Q: What is the target?

A: An acyl carrier protein from Bacteroidota, or possibly one domain of it.

Q: Here is its sequence: MSQTDIYYRIRRILSFNFNVEDHGNLYTASLNNQLGLSPMELNLLLYHIEQSFNIKLKDGLETEVSSLNQLVSYVSHEVNRKNLN

And here is the starting 94-residue minibinder: NNRKGLSKKGKKKVEKLEKMAKVVKKERMALLKKYQKVANKIKKVKKESGGGGEEAQKIIKELRKIQQKLEDEFVPLLEIQQKLQDMIEEVEAQ

Where is the site?

A: It centres on the target's helical residues P39, M40, E41, N43, L44, Y47 and H48, with F16 to N19, S38, D59, G60 and E62 around them. All structures and binding effects here are computed, not measured. Each variant mutates the binder and is compared with the template, the best design so far.

Q: Would M29Y with F74L be preferred over the starting template?

A: No, the template is predicted to bind better. M29 in helix 1 rests against target Y47, and F74 in helix 2 against target M40 and N43. The variant cannot be placed reliably, so its contacts are unknown and either mutation could be responsible.

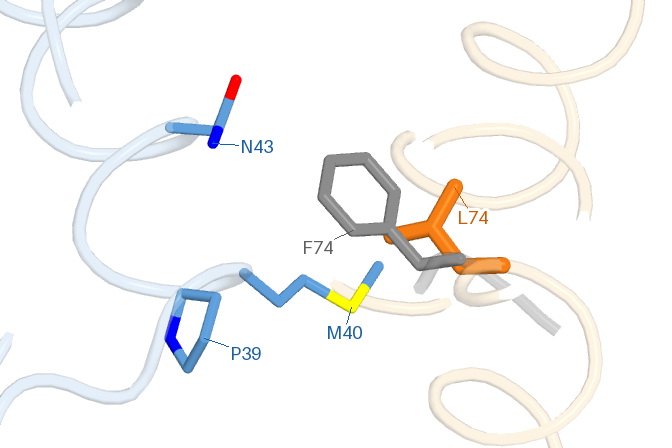
F74L near target P39, M40 and N43, with the variant overlaid on the earlier pose, the old side chain gray, the new one orange and target residues blue. Only one of the repeated predictions is pictured each time, with dashes for its possible hydrogen bonds; some don't hold up in repeat predictions, and the text doesn't count them.

Q: Tell me plainly whether E71Q with L78Y helps or harms binding.

A: It harms predicted binding. In helix 2, E71 lies against target M40, while L78 only grazes target P39, N43 and E62. Tyrosine may be too bulky there, but the variant's position is too uncertain to tell.

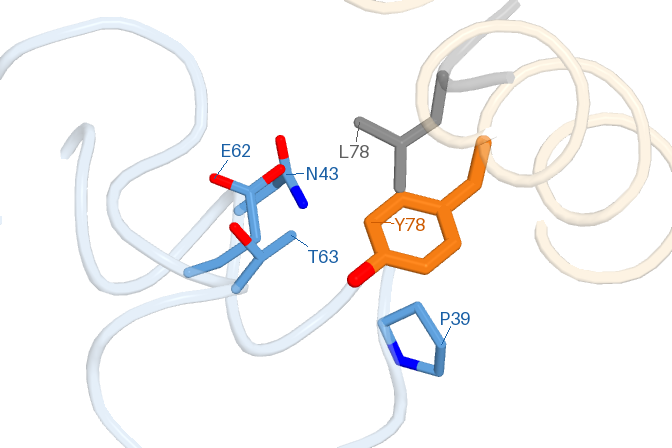
L78Y beside target P39, N43, E62 and T63.

Q: True or false: A21R with E71Q makes a weaker binder.

A: False, it is predicted to be stronger. A21 in helix 1 has no lasting contact, whereas the long, positive R21 forms a salt bridge with target D59. The neutral Q71 stays against target M40 and adds a hydrogen bond to target S38. Either could help, and both enter the template.

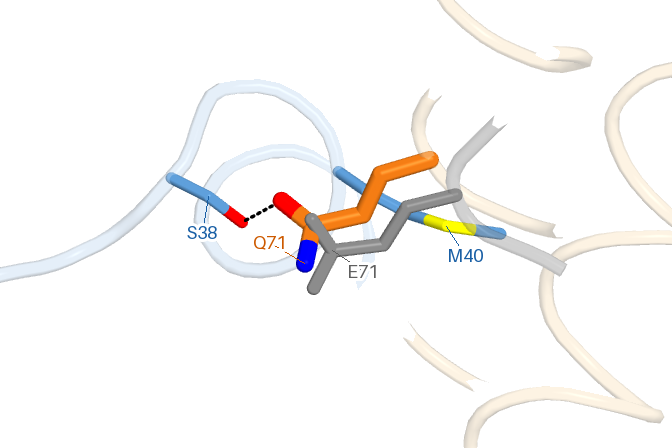
E71Q beside target S38 and M40.

Q: Would R28I with Q85H tighten or loosen the grip?

A: Loosen it greatly, the predictions say, leaving no dependable pose. R28 in helix 1 hydrogen-bonds to target N43 and forms a salt bridge with target D59, and isoleucine can do neither. Q85 in helix 2 has no regular partner, so losing the arginine is the likelier cause.

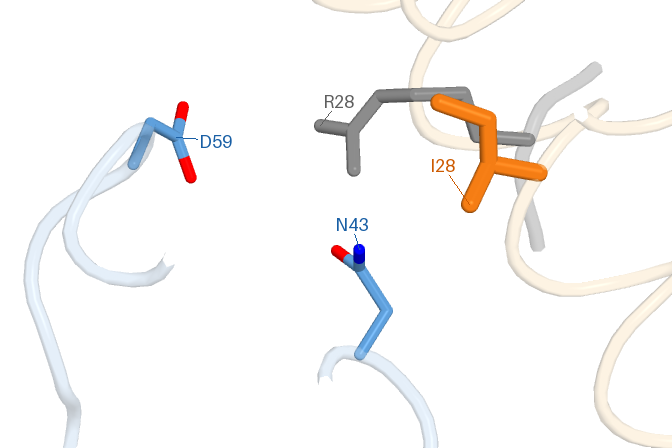
R28I beside target N43 and D59.

Q: Classify R28I with Q82K: enhancing, neutral or detrimental?

A: Strongly detrimental to predicted affinity, again without a trustworthy pose. Q82 in helix 2 merely brushes target T63. The shared mutation is R28I, which suggests that this polar, acidic patch needs the arginine's charge and hydrogen bonding.

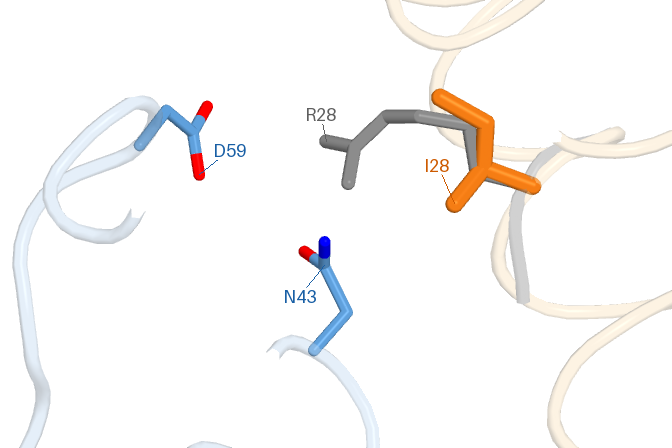
R28I with target N43 and D59.

Q: Would L32V with I66K be preferred over the template?

A: No, the modelling favors the template. L32 in helix 1 nestles among target M40, N43 and L44, while I66 in helix 2 holds no contact with the target. The shorter valine may fill that space poorly, though the variant's placement is unresolved.

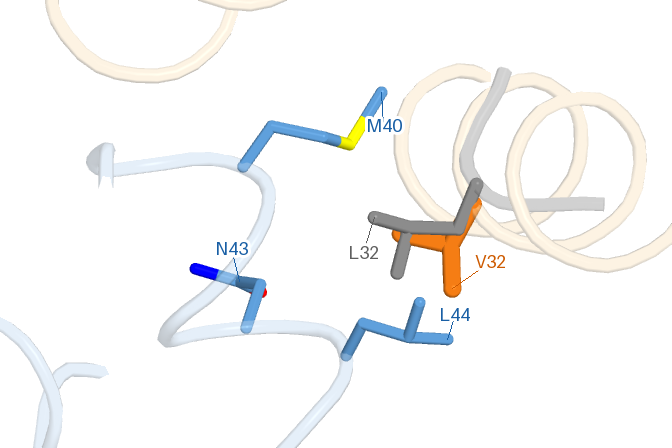
L32V beside target M40, N43 and L44.

Q: Does L32V with Q85H help or harm?

A: It is expected to harm, and its pose is also uncertain. With Q85 outside the interface, suspicion falls again on shortening the leucine that meets target M40, N43 and L44.

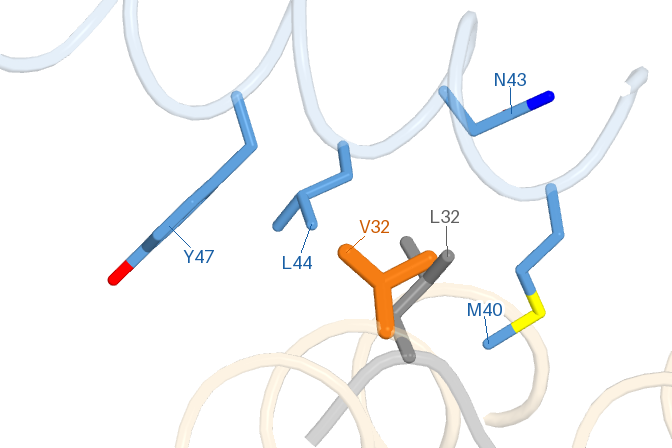
L32V beside target M40, N43, L44 and Y47.

Q: True or false: A39I with Q85H weakens binding.

A: False, predicted binding becomes much stronger. A39 in helix 1 makes no consistent contact, but the larger I39 reaches target N17, and the binder's Q36 gains a hydrogen bond to that same residue. Position 85 engages the target neither before nor after. Isoleucine plausibly fills a gap, although it is not tested alone. Both mutations join the template.

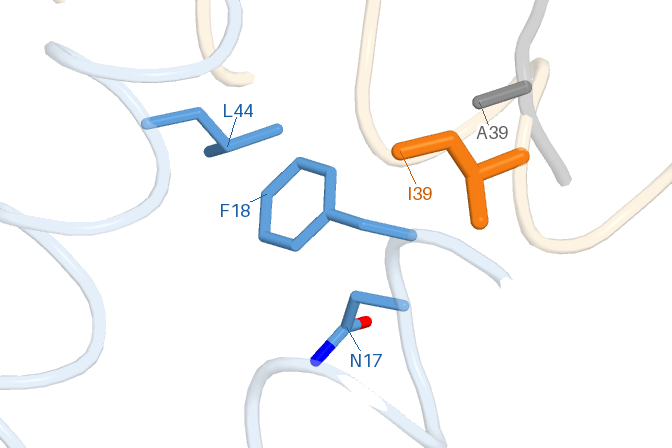
A39I beside target N17, F18 and L44.

Q: Would L78F with E89K tighten or loosen the grip?

A: Loosen it, in the prediction. F78 presses against target P39 and E62, which leucine only skims, but the binder's R28 loses its salt bridge to target D59. Position 89 in helix 2 stays out of contact despite its reversed charge. The added packing may come at the expense of a more useful interaction.

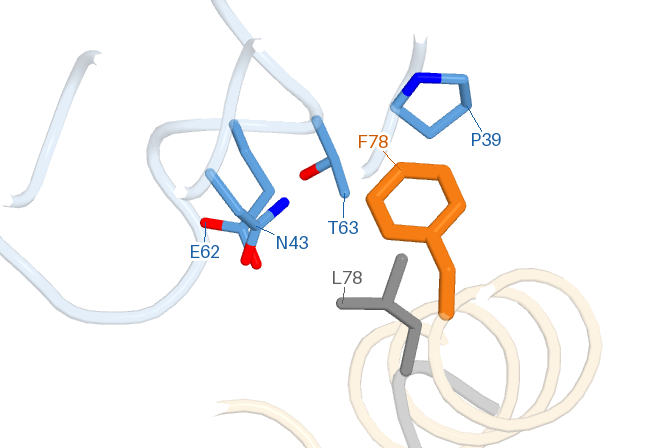
L78F beside target P39, N43, E62 and T63.

Q: How would you classify L78F with Q82K?

A: Detrimental, as computed. F78 now meets target P39, E62 and T63, and K82 leans on T63, where Q82 has no stable contact in this template. These added contacts do not explain the decline.

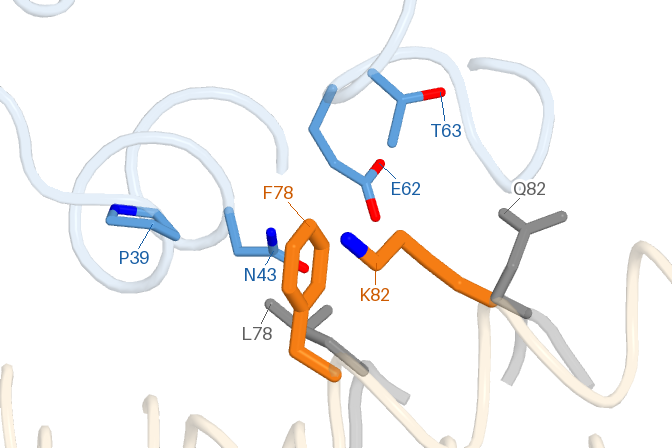
L78F and Q82K beside target P39, N43, E62 and T63.

Q: Would L32Y with Q81Y be preferred over the template?

A: No, the template is predicted to bind far better, and the variant has no reliable placement. Tyrosine may crowd the space L32 occupies among target M40, N43 and L44. However, Q81 in helix 2, which lightly touches target G60 and E62, also grows, so the cause is unsettled.

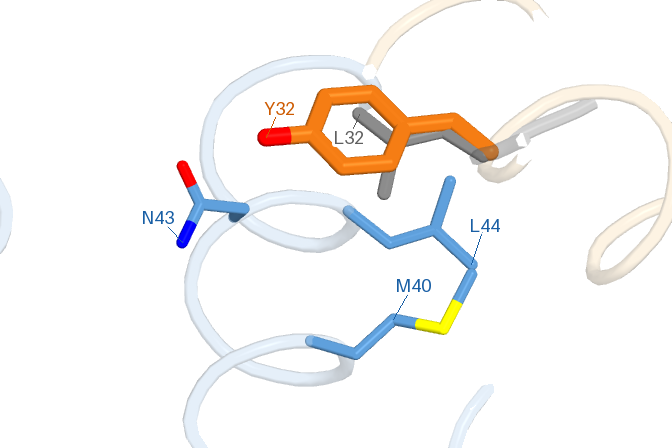
L32Y beside target M40, N43 and L44.

Q: Plainly, does K43A with F74Y help or harm?

A: Neither, really, as predicted binding barely shifts. K43 in helix 1 lies against target F16 and hydrogen-bonds to its backbone, and alanine gives this up. Y74 keeps the ring against target M40 and N43 and adds a hydrogen bond to N43, while the binder's R28 loses its bridge to target D59. Gains and losses may cancel, and the template stays.

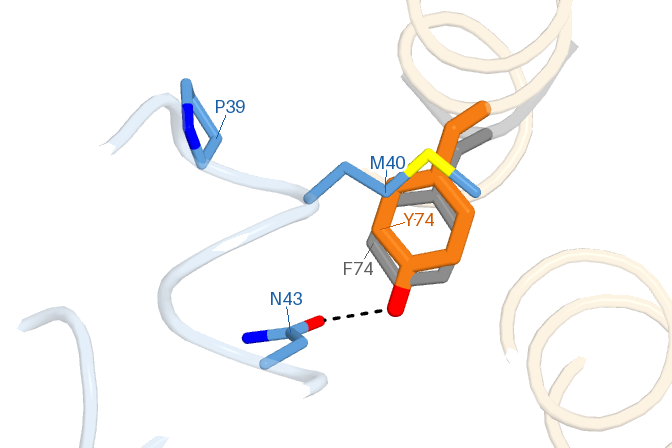
F74Y beside target P39, M40 and N43.

Q: True or false: V14I with L32V makes a weaker binder.

A: True, it is predicted to be weaker. Position 14 in helix 1 stays off the interface. V32 retains target N43 and L44 but loses M40, consistent with its shorter reach. The binder's K25 also loses its salt bridge to target D59, although its L78 settles against target P39.

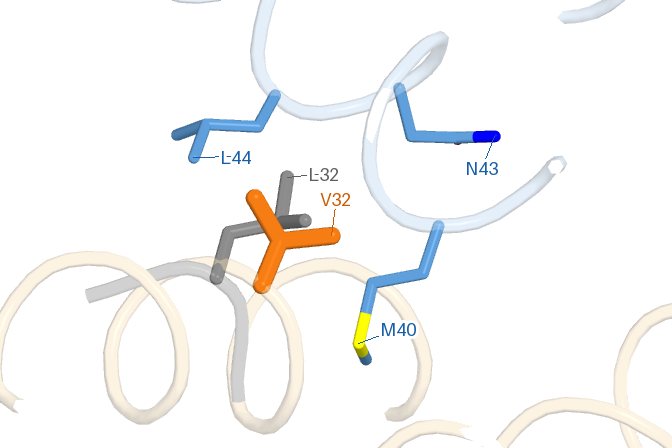
L32V with target M40, N43 and L44.

Q: Would L32V with F74G tighten or loosen the grip?

A: Loosen it sharply, with no credible pose in the prediction. L32 and F74 both cover target M40 and N43, so shrinking them together probably hollows out the interface. Glycine may also destabilize helix 2.

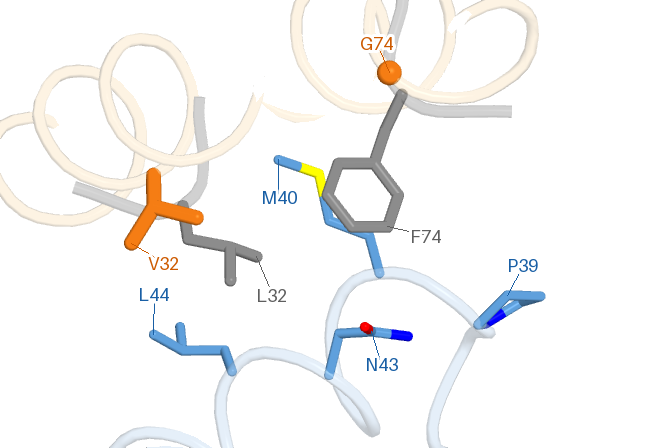
L32V and F74G, overlaid on the earlier pose, near target P39, M40, N43 and L44.

Q: Is L32V with L78F enhancing, neutral or detrimental?

A: Severely detrimental to modelled affinity. V32 keeps leucine's partners this time, and F78 meets target P39 and T63. Elsewhere, the binder's R28 gains a salt bridge to target E62, its K33 meets target Y47, and its F74 meets target P39. But its K25 loses the bridge to target D59, and its I39 leaves target N17. The binder seems to shift into a poorer fit.

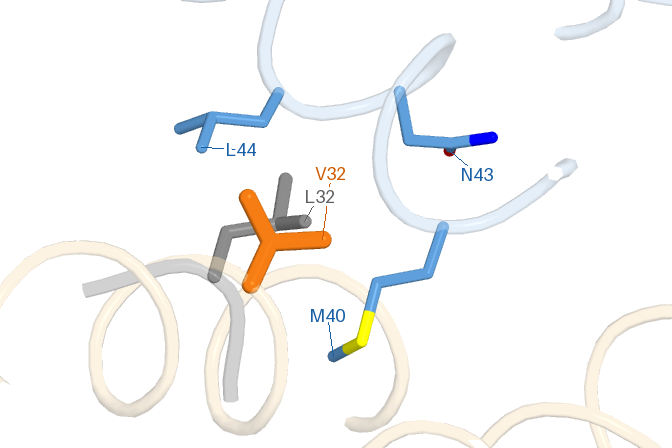
L32V among target M40, N43 and L44.

Q: Would Y35R with Q71L be preferred over the template?

A: No, the template is expected to bind far better. Y35 in helix 1 lies across target M40, E41 and L44 and hydrogen-bonds to E41, while Q71 rests on M40. Arginine might pair with E41 but lacks the broad ring. The variant's pose is uncertain, so neither mutation can be singled out.

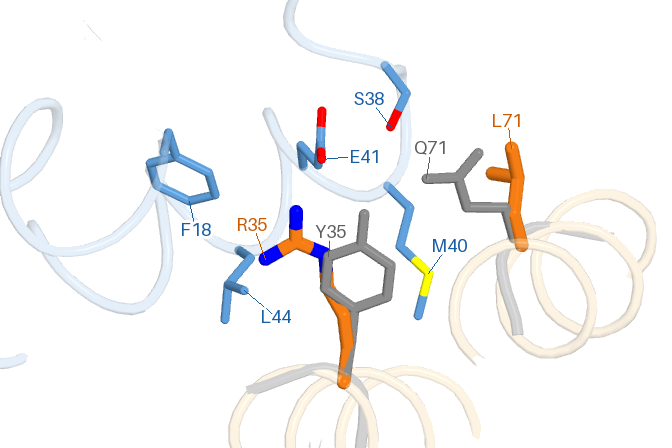
Y35R and Q71L, overlaid on the earlier pose, near target F18, S38, M40, E41 and L44.

Q: Which design is best overall?

A: The one carrying A21R, A39I, E71Q and Q85H, predicted to bind far better than the start, with a confidently modelled interface. The R21 salt bridge and Q71 hydrogen bond seen earlier are not evident in its final model.

Its sequence is: NNRKGLSKKGKKKVEKLEKMRKVVKKERMALLKKYQKVINKIKKVKKESGGGGEEAQKIIKELRKIQQKLQDEFVPLLEIQQKLHDMIEEVEAQ

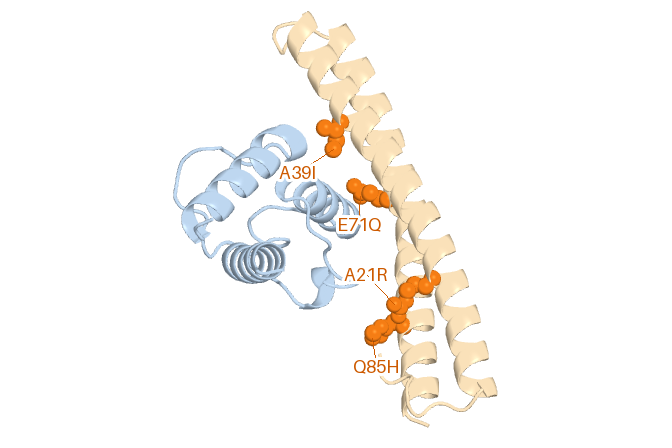
The final complex, with the target pale blue, the binder pale orange and side chains that differ from the start as orange spheres.

Q: What does this target want from a binder?

A: The predictions favor a snug, largely hydrophobic cover over target M40, N43 and L44, built from the binder's L32, Y35, L70, Q71 and F74, with M29 against target Y47. Leucine suits position 32 and an aromatic ring suits 74, where tyrosine may also serve.

Around this core, they favor positive K25 and R28 facing target D59, and hydrogen bonds from R28 to target N43, Y35 to target E41, and Q36 to target N17 and H48. The binder's I39 adds hydrophobic bulk against target N17, and its K43 reaches the backbone of target F16.

They disfavor variants that replace R28 with isoleucine, shrink or enlarge L32, remove the ring at 35 or 74, or put an aromatic at 78. These lessons are inferred from paired mutations, and extra contacts alone do not ensure better predicted binding.